A glutamate sits at the edge of a largely hydrophobic patch on the target, a VapC family toxin from a type II toxin-antitoxin system of Pseudomonadota. The binder facing it is a helical miniprotein of 90 residues. All structures and binding outcomes described here come from computation rather than measurement.

Target sequence: MTVADHQPLERRSSVLVDSCVFIDAFDPCSPNHSDSLALLETLATRGVLVTMPAHGWFEVQCTLQRLRNEGKFVGPKIDEKQQCPLKLIHIDEKFIAKYAMADIPYIKAGDHIFLAVAKVNNVSLITSDGNMIKIAKAAGVSVFTPAEALLETRK

Starting binder: SMNMEELIEHLKRIIEEIYPISGPYIKLAVDSLAVLRLEQLKAEKDPKKKIEMAETLINVIEAVEKSSPLLVEIFGDDIEKAKRELKKLS

This is the structural model for those sequences.
Amino acid sequence: MTVADHQPLERRSSVLVDSCVFIDAFDPCSPNHSDSLALLETLATRGVLVTMPAHGWFEVQCTLQRLRNEGKFVGPKIDEKQQCPLKLIHIDEKFIAKYAMADIPYIKAGDHIFLAVAKVNNVSLITSDGNMIKIAKAAGVSVFTPAEALLETRK
Amino acid sequence: SMNMEELIEHLKRIIEEIYPISGPYIKLAVDSLAVLRLEQLKAEKDPKKKIEMAETLINVIEAVEKSSPLLVEIFGDDIEKAKRELKKLS
Repeated sequence: MTVADHQPLERRSSVLVDSCVFIDAFDPCSPNHSDSLALLETLATRGVLVTMPAHGWFEVQCTLQRLRNEGKFVGPKIDEKQQCPLKLIHIDEKFIAKYAMADIPYIKAGDHIFLAVAKVNNVSLITSDGNMIKIAKAAGVSVFTPAEALLETRK
Repeated sequence: SMNMEELIEHLKRIIEEIYPISGPYIKLAVDSLAVLRLEQLKAEKDPKKKIEMAETLINVIEAVEKSSPLLVEIFGDDIEKAKRELKKLS
């Protein structure tokens, strides 16, 4: 156990995964492709619950649609109901009441939602987005890049 | 040496063999990135375009393979062979 005495990325734990990690896992031109795909595969194999606020999954679908239009991605093979081992967190009035006042330094709403969920629930966030990492650290949110998360799984 | 049809069968075999030994995300990546590209490559009639499509498919398979040390161990040599054979056809 580390000095922080927390157990991220273990069986029956959960983790928030940013949209960019999913997008990179399905974009072979991304420099983060192999690490992102490896991370998602490792989390699934270990039984770690991968979670995402629903707007993040909407962003993934929009980006995959652009990749389809460019001929870089095929069809609607990613389906959160049957093929995607992912738990979506719904965004409704109760969500807003619970998370909107979280003590997060300013960042655009889409990223704020991820950080608020992570902070309120004390759950690690996985992202390759540098600005999100910076704000996560300032807010006291446990954050990893895919490469860093893979190293954690080997401990 | 392989002709293009033999190279396509070599790539098809790699895709088919990766699938059953992989977890859910690599399976999804194979389905989403490689399978249709293989079918498009098989259907393409222009030899110059087939070479370009084969190169893209090999690069996609390699990117997926590099996400797993097991896949690198099992298929690394097969992927390198595909690259060499494509270079001969180019």

That glutamate, E41, accepts hydrogen bonds from the binder's backbone where the second helix begins. This helix runs across the target's F26 toward the loop carrying F73 and V74, while the third helix lies against the target's P28 and L37. Each step edits the current lead, the best design so far, and is compared with it.

The first step is E65→M, at a third-helix position with no lasting contact with the target. Predicted affinity is higher, and the variant becomes the current lead. Methionine makes no lasting contact either, so the interface does not explain the gain.

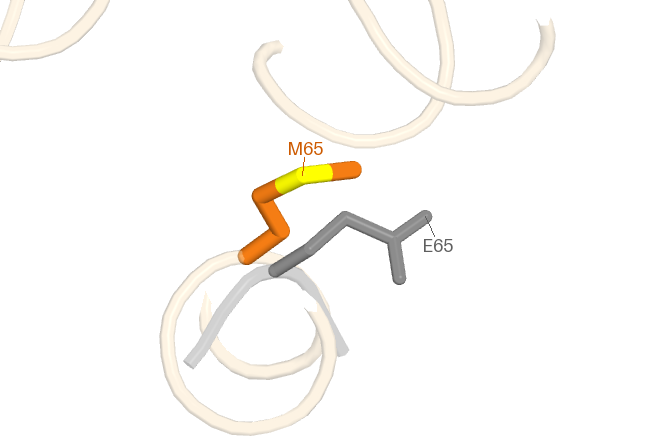
The binder's E65→M, with no target residue near enough to draw; close-ups show old side chains in gray, new ones in orange and target residues in blue. Each close-up shows one of several predicted models, with close polar atoms joined by dashes; the description keeps to bonds found in a majority of the models.

Next comes I26→T. The isoleucine rests against the target's L37 and E41, and its backbone bonds to E41. The variant ranks far lower and is dropped. Threonine adds a hydrogen bond to E41 but gives up the packing, and the binder's G23 and P24 lose their contacts too. The added bond apparently cannot replace the nonpolar surface.

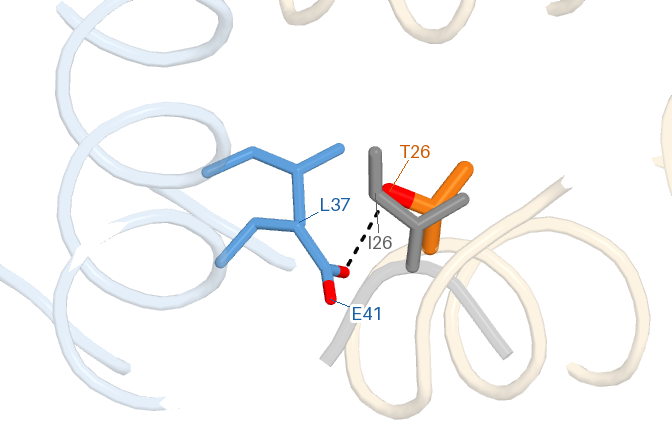
I26→T beside the target's L37 and E41.

The third step combines E17→K, Y25→F, K27→Q and L36→K. E17 and K27 have no regular target partners, and L36 touches the target's V74. Y25 lies among the target's F22, L40, E41, A44, C84 and P85, hydrogen bonding to the P85 backbone. The set is computed to be favorable, and all four edits enter the current lead. F25 loses that bond and the C84 contact but reaches the target's F26 and V50; K36 still touches V74, while K17 and Q27 stay clear. A ring without a hydroxyl plausibly suits this oily pocket, though no edit can be credited alone.

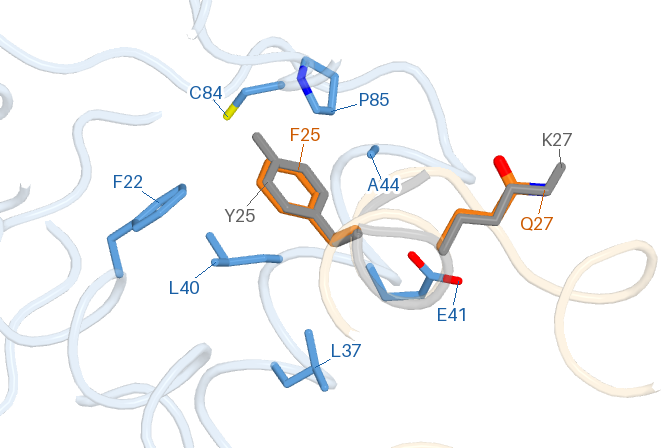
Y25→F and K27→Q, with target residues including F22, L40, A44 and P85.

I14→L, A34→M and K36→M follow. Of the old residues, only K36 holds a contact, with the target's V74. This design ranks higher and takes over as the current lead. M36 extends along the target's V74, G75 and P76, and the binder's V64 now meets L37, although A29 leaves it. L14 and M34 remain off the interface. A flexible, uncharged chain may cover the loop better, but the gain belongs to the group.

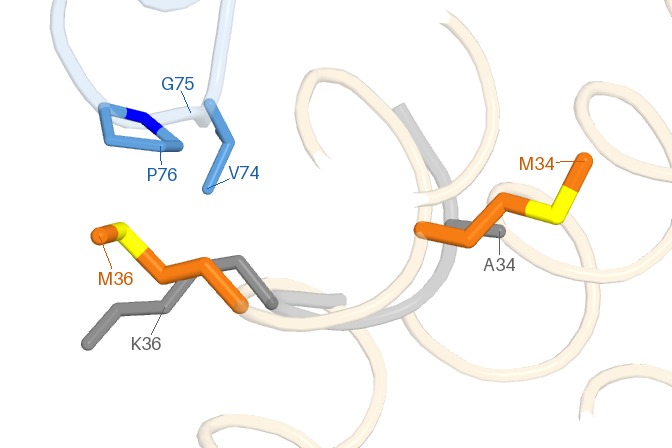
K36→M and A34→M, with the target's V74, G75 and P76.

The fifth step makes F25→W, D31→Y, Q40→M and V60→A. F25 occupies the pocket, D31 grazes the target's P76 and Q83, Q40 grazes V74, and V60 rests on P28. Predicted affinity is much lower, so the current lead stays. Y31 and M40 settle against P76 and V74, and A60 keeps P28, but W25 loses the target's A44 and V50 while picking up C84. Tryptophan may be too large to seat as phenylalanine does, though the other edits could contribute.

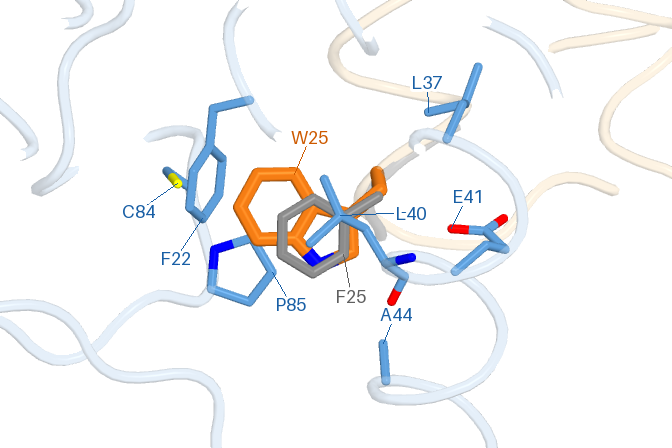
F25→W among target residues including F22, L40, A44 and P85.

L33→F changes a leucine that sits against the target's F26, P28 and F73. The edit is computed to be strongly unfavorable and is not kept. Phenylalanine has the same partners, but the binder's A29 parts from F26. The rigid ring probably props the helix away from the surface.

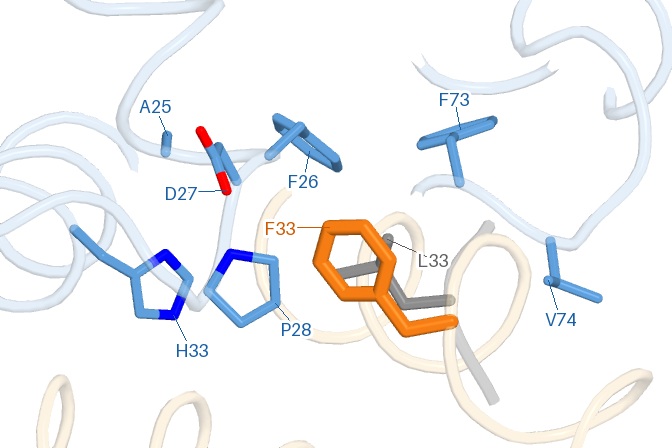
L33→F with target residues including F26, P28 and F73.

In the seventh step, I26→Y, R37→L and V60→I are made together. I26 contacts the target's L37 and E41, R37 bonds to the K72 backbone and leans on V74, and V60 covers P28. The result ranks well below the current lead and is discarded. Y26 retains only its backbone bond to E41, the new leucine has no stable partner, and I60 merely brushes the target. Any of these losses could matter; leucine in particular has no side-chain donor to replace arginine's.

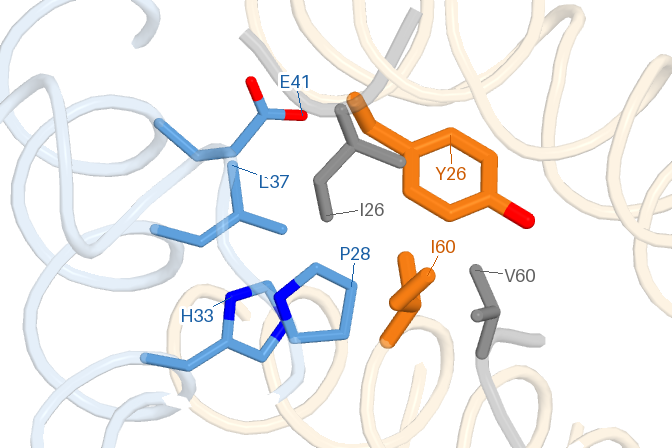
I26→Y and V60→I near the target's P28, H33, L37 and E41.

F25→H replaces the ring that contacts the target's F22, F26, L40, E41, A44, V50 and P85. Predicted affinity falls sharply, and phenylalanine stays. Histidine keeps the backbone bond to E41 and adds a bond to the L40 backbone, but packs only against L40. A smaller, polar ring seems a poor match for these hydrophobic walls.

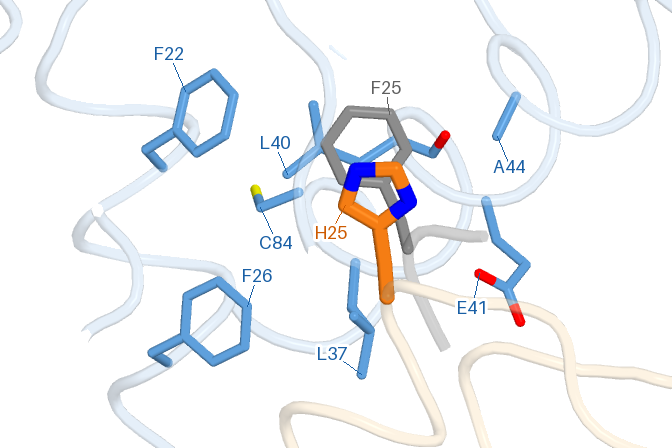
F25→H with target residues including F22, F26, L40 and A44.

The ninth step joins P24→V, F25→V, S32→D and R37→W. P24 lies on the target's A44 and P85, F25 fills the pocket, S32 touches F73 and I78, and R37 holds K72 and V74. The variant ranks far lower and is set aside. Its placement on the target is too uncertain for contacts to be read. Shrinking the pocket residue and putting a charge beside hydrophobic groups are both possible causes.

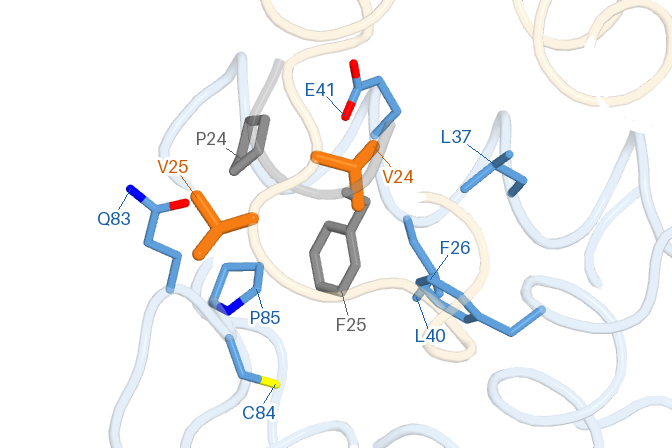
F25→V and P24→V, with the variant overlaid on the earlier design's pose, near the target's F26, L40, E41 and P85.

A29→K, L33→I and Q40→E come next. A29 touches the target's F26, L33 meets F26, P28 and F73, and Q40 only skims V74. The combination is computed to be very unfavorable, leaving the current lead unchanged. K29 bonds to the target's H33 and A25 backbone and contacts F26 and L37, but I33 trades its former partners for G75, and E40 has no lasting contact. Lysine's length or isoleucine's branching may displace the helix.

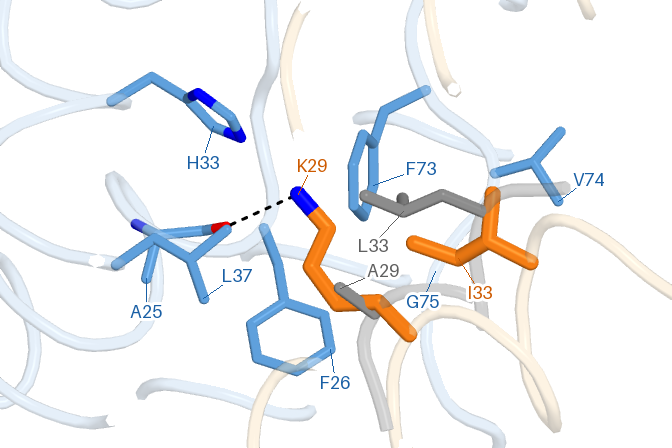
L33→I and A29→K, with target residues including A25, F26, H33 and G75.

The eleventh step is S22→A, A29→I and M36→V. S22 lightly touches the target's E41, A29 meets F26, and M36 spans V74 to P76. Predicted affinity is much lower, and none of the edits is retained. A22 and I29 keep the same partners, while the shorter V36 misses P76. The binder's F25 and L33 both lose the target's F26, which suggests crowding by I29, although that edit is not isolated.

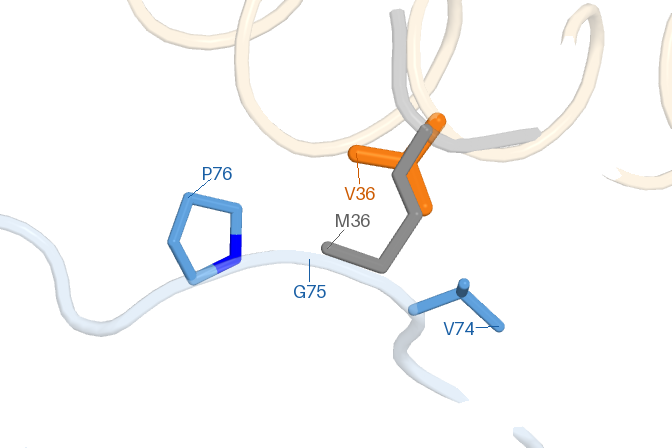
M36→V against the target's V74, G75 and P76.

A63→F alters a third-helix alanine that touches the target's P28 and bonds through its backbone to H33. It ranks lower, so alanine remains. Phenylalanine keeps P28 but loses the bond, perhaps because its bulk prevents a close approach.

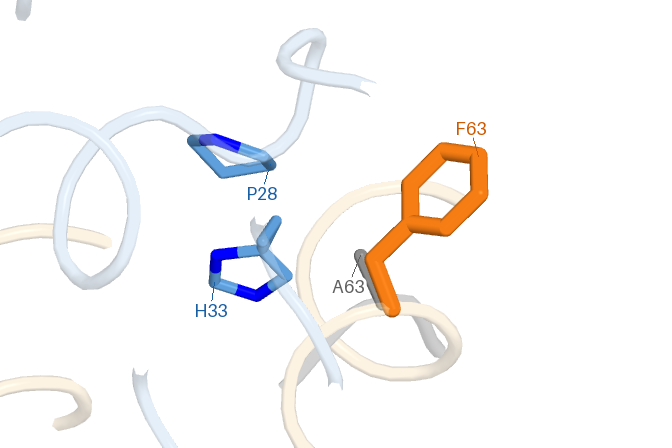
A63→F beside the target's P28 and H33.

The thirteenth step introduces L28→F, S32→Y, L33→M and V64→H. L28 contacts the target's F26, I78 and C84, S32 contacts F73 and I78, L33 contacts F26, P28 and F73, and V64 contacts L37. These edits are computed to be highly unfavorable and are dropped. The new rings reach further, F28 to the target's F22, W57 and P85, Y32 to P76, and H64 to P28 and H33, while M33 keeps only F73. Wider contact need not mean a better fit, and the added bulk may disturb the seating of the helices.

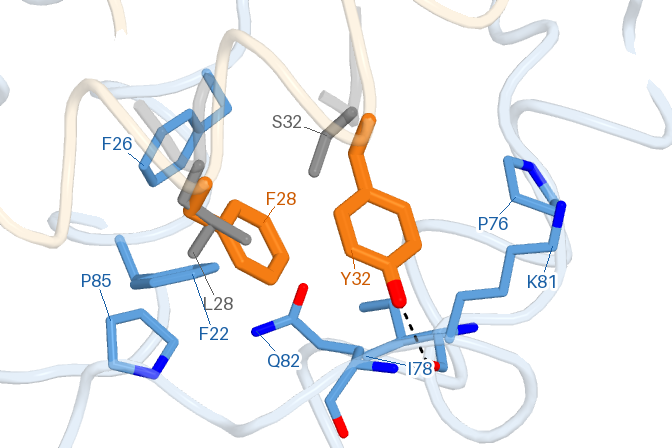
L28→F and S32→Y, with target residues including F22, F26, P76 and I78.

V64→A trims a valine that rests on the target's L37. Predicted affinity drops steeply, and the current lead holds. Alanine scarcely reaches L37, and the binder's F25, I26 and A29 lose V50, L37 and F26, respectively. Valine probably helps brace both helices against the target.

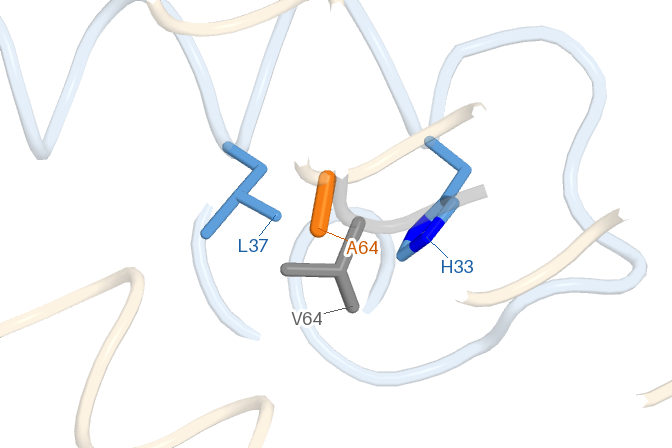
V64→A near the target's H33 and L37.

S22→I changes the loop serine before the second helix, which has only a glancing contact with the target's E41. The variant ranks far lower and is not adopted. Isoleucine touches E41 just as lightly, but the binder's F25 loses F26 and V50, even as some contacts form elsewhere. Serine may help shape the turn that positions F25, a reading also consistent with the variant containing S22→A.

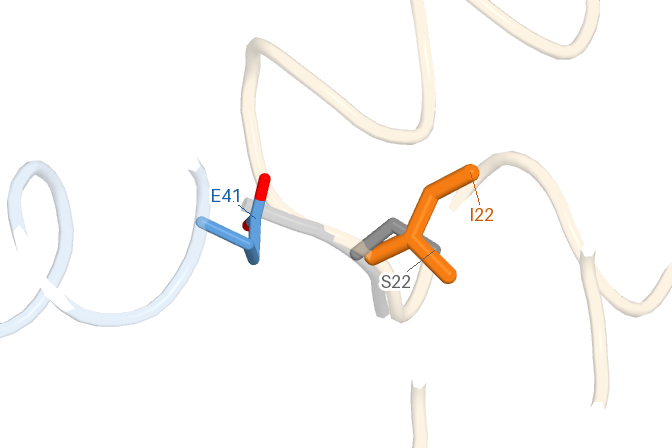
S22→I next to the target's E41.

The best design overall is the one from the fourth step, which ranks far higher than the start and has a confidently predicted interface. Its net edits are I14→L, E17→K, Y25→F, K27→Q, A34→M, L36→M and E65→M.

Final binder: SMNMEELIEHLKRLIEKIYPISGPFIQLAVDSLMVMRLEQLKAEKDPKKKIEMAETLINVIEAVMKSSPLLVEIFGDDIEKAKRELKKLS

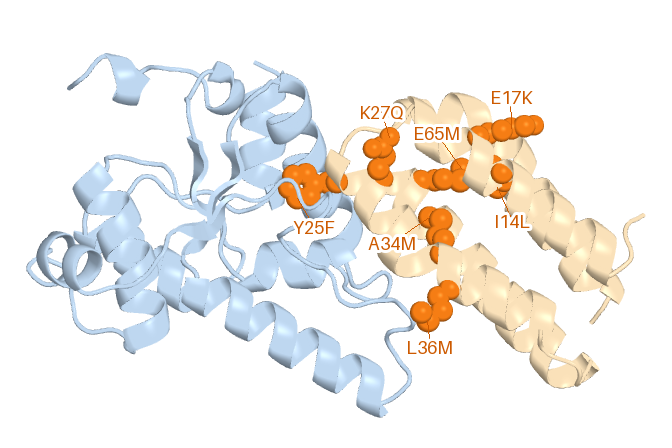
The final complex, with the target in pale blue, the binder in pale orange and side chains that differ from the start as orange spheres.

For this target, the predictions favor phenylalanine at binder position 25, in the pocket formed by the target's F22, F26, L40, A44, V50 and P85. Around it, they favor S22, G23 and P24, with backbone bonds to the target's E41. Medium aliphatic side chains carry much of the rest: the binder's I26 and V64 on L37, L28 and L33 on F26, and V60 on P28. The binder's M36 and R37 reach the target's K72 to P76 loop, while small residues at 29, 32 and 63 appear to let the helices lie close.

The predictions weigh against rings at 33 and 63, a polar ring at 25, a shorter side chain at 64 and isoleucine at 22. They also discourage trading hydrophobic packing for an extra hydrogen bond, as at 25 and 26.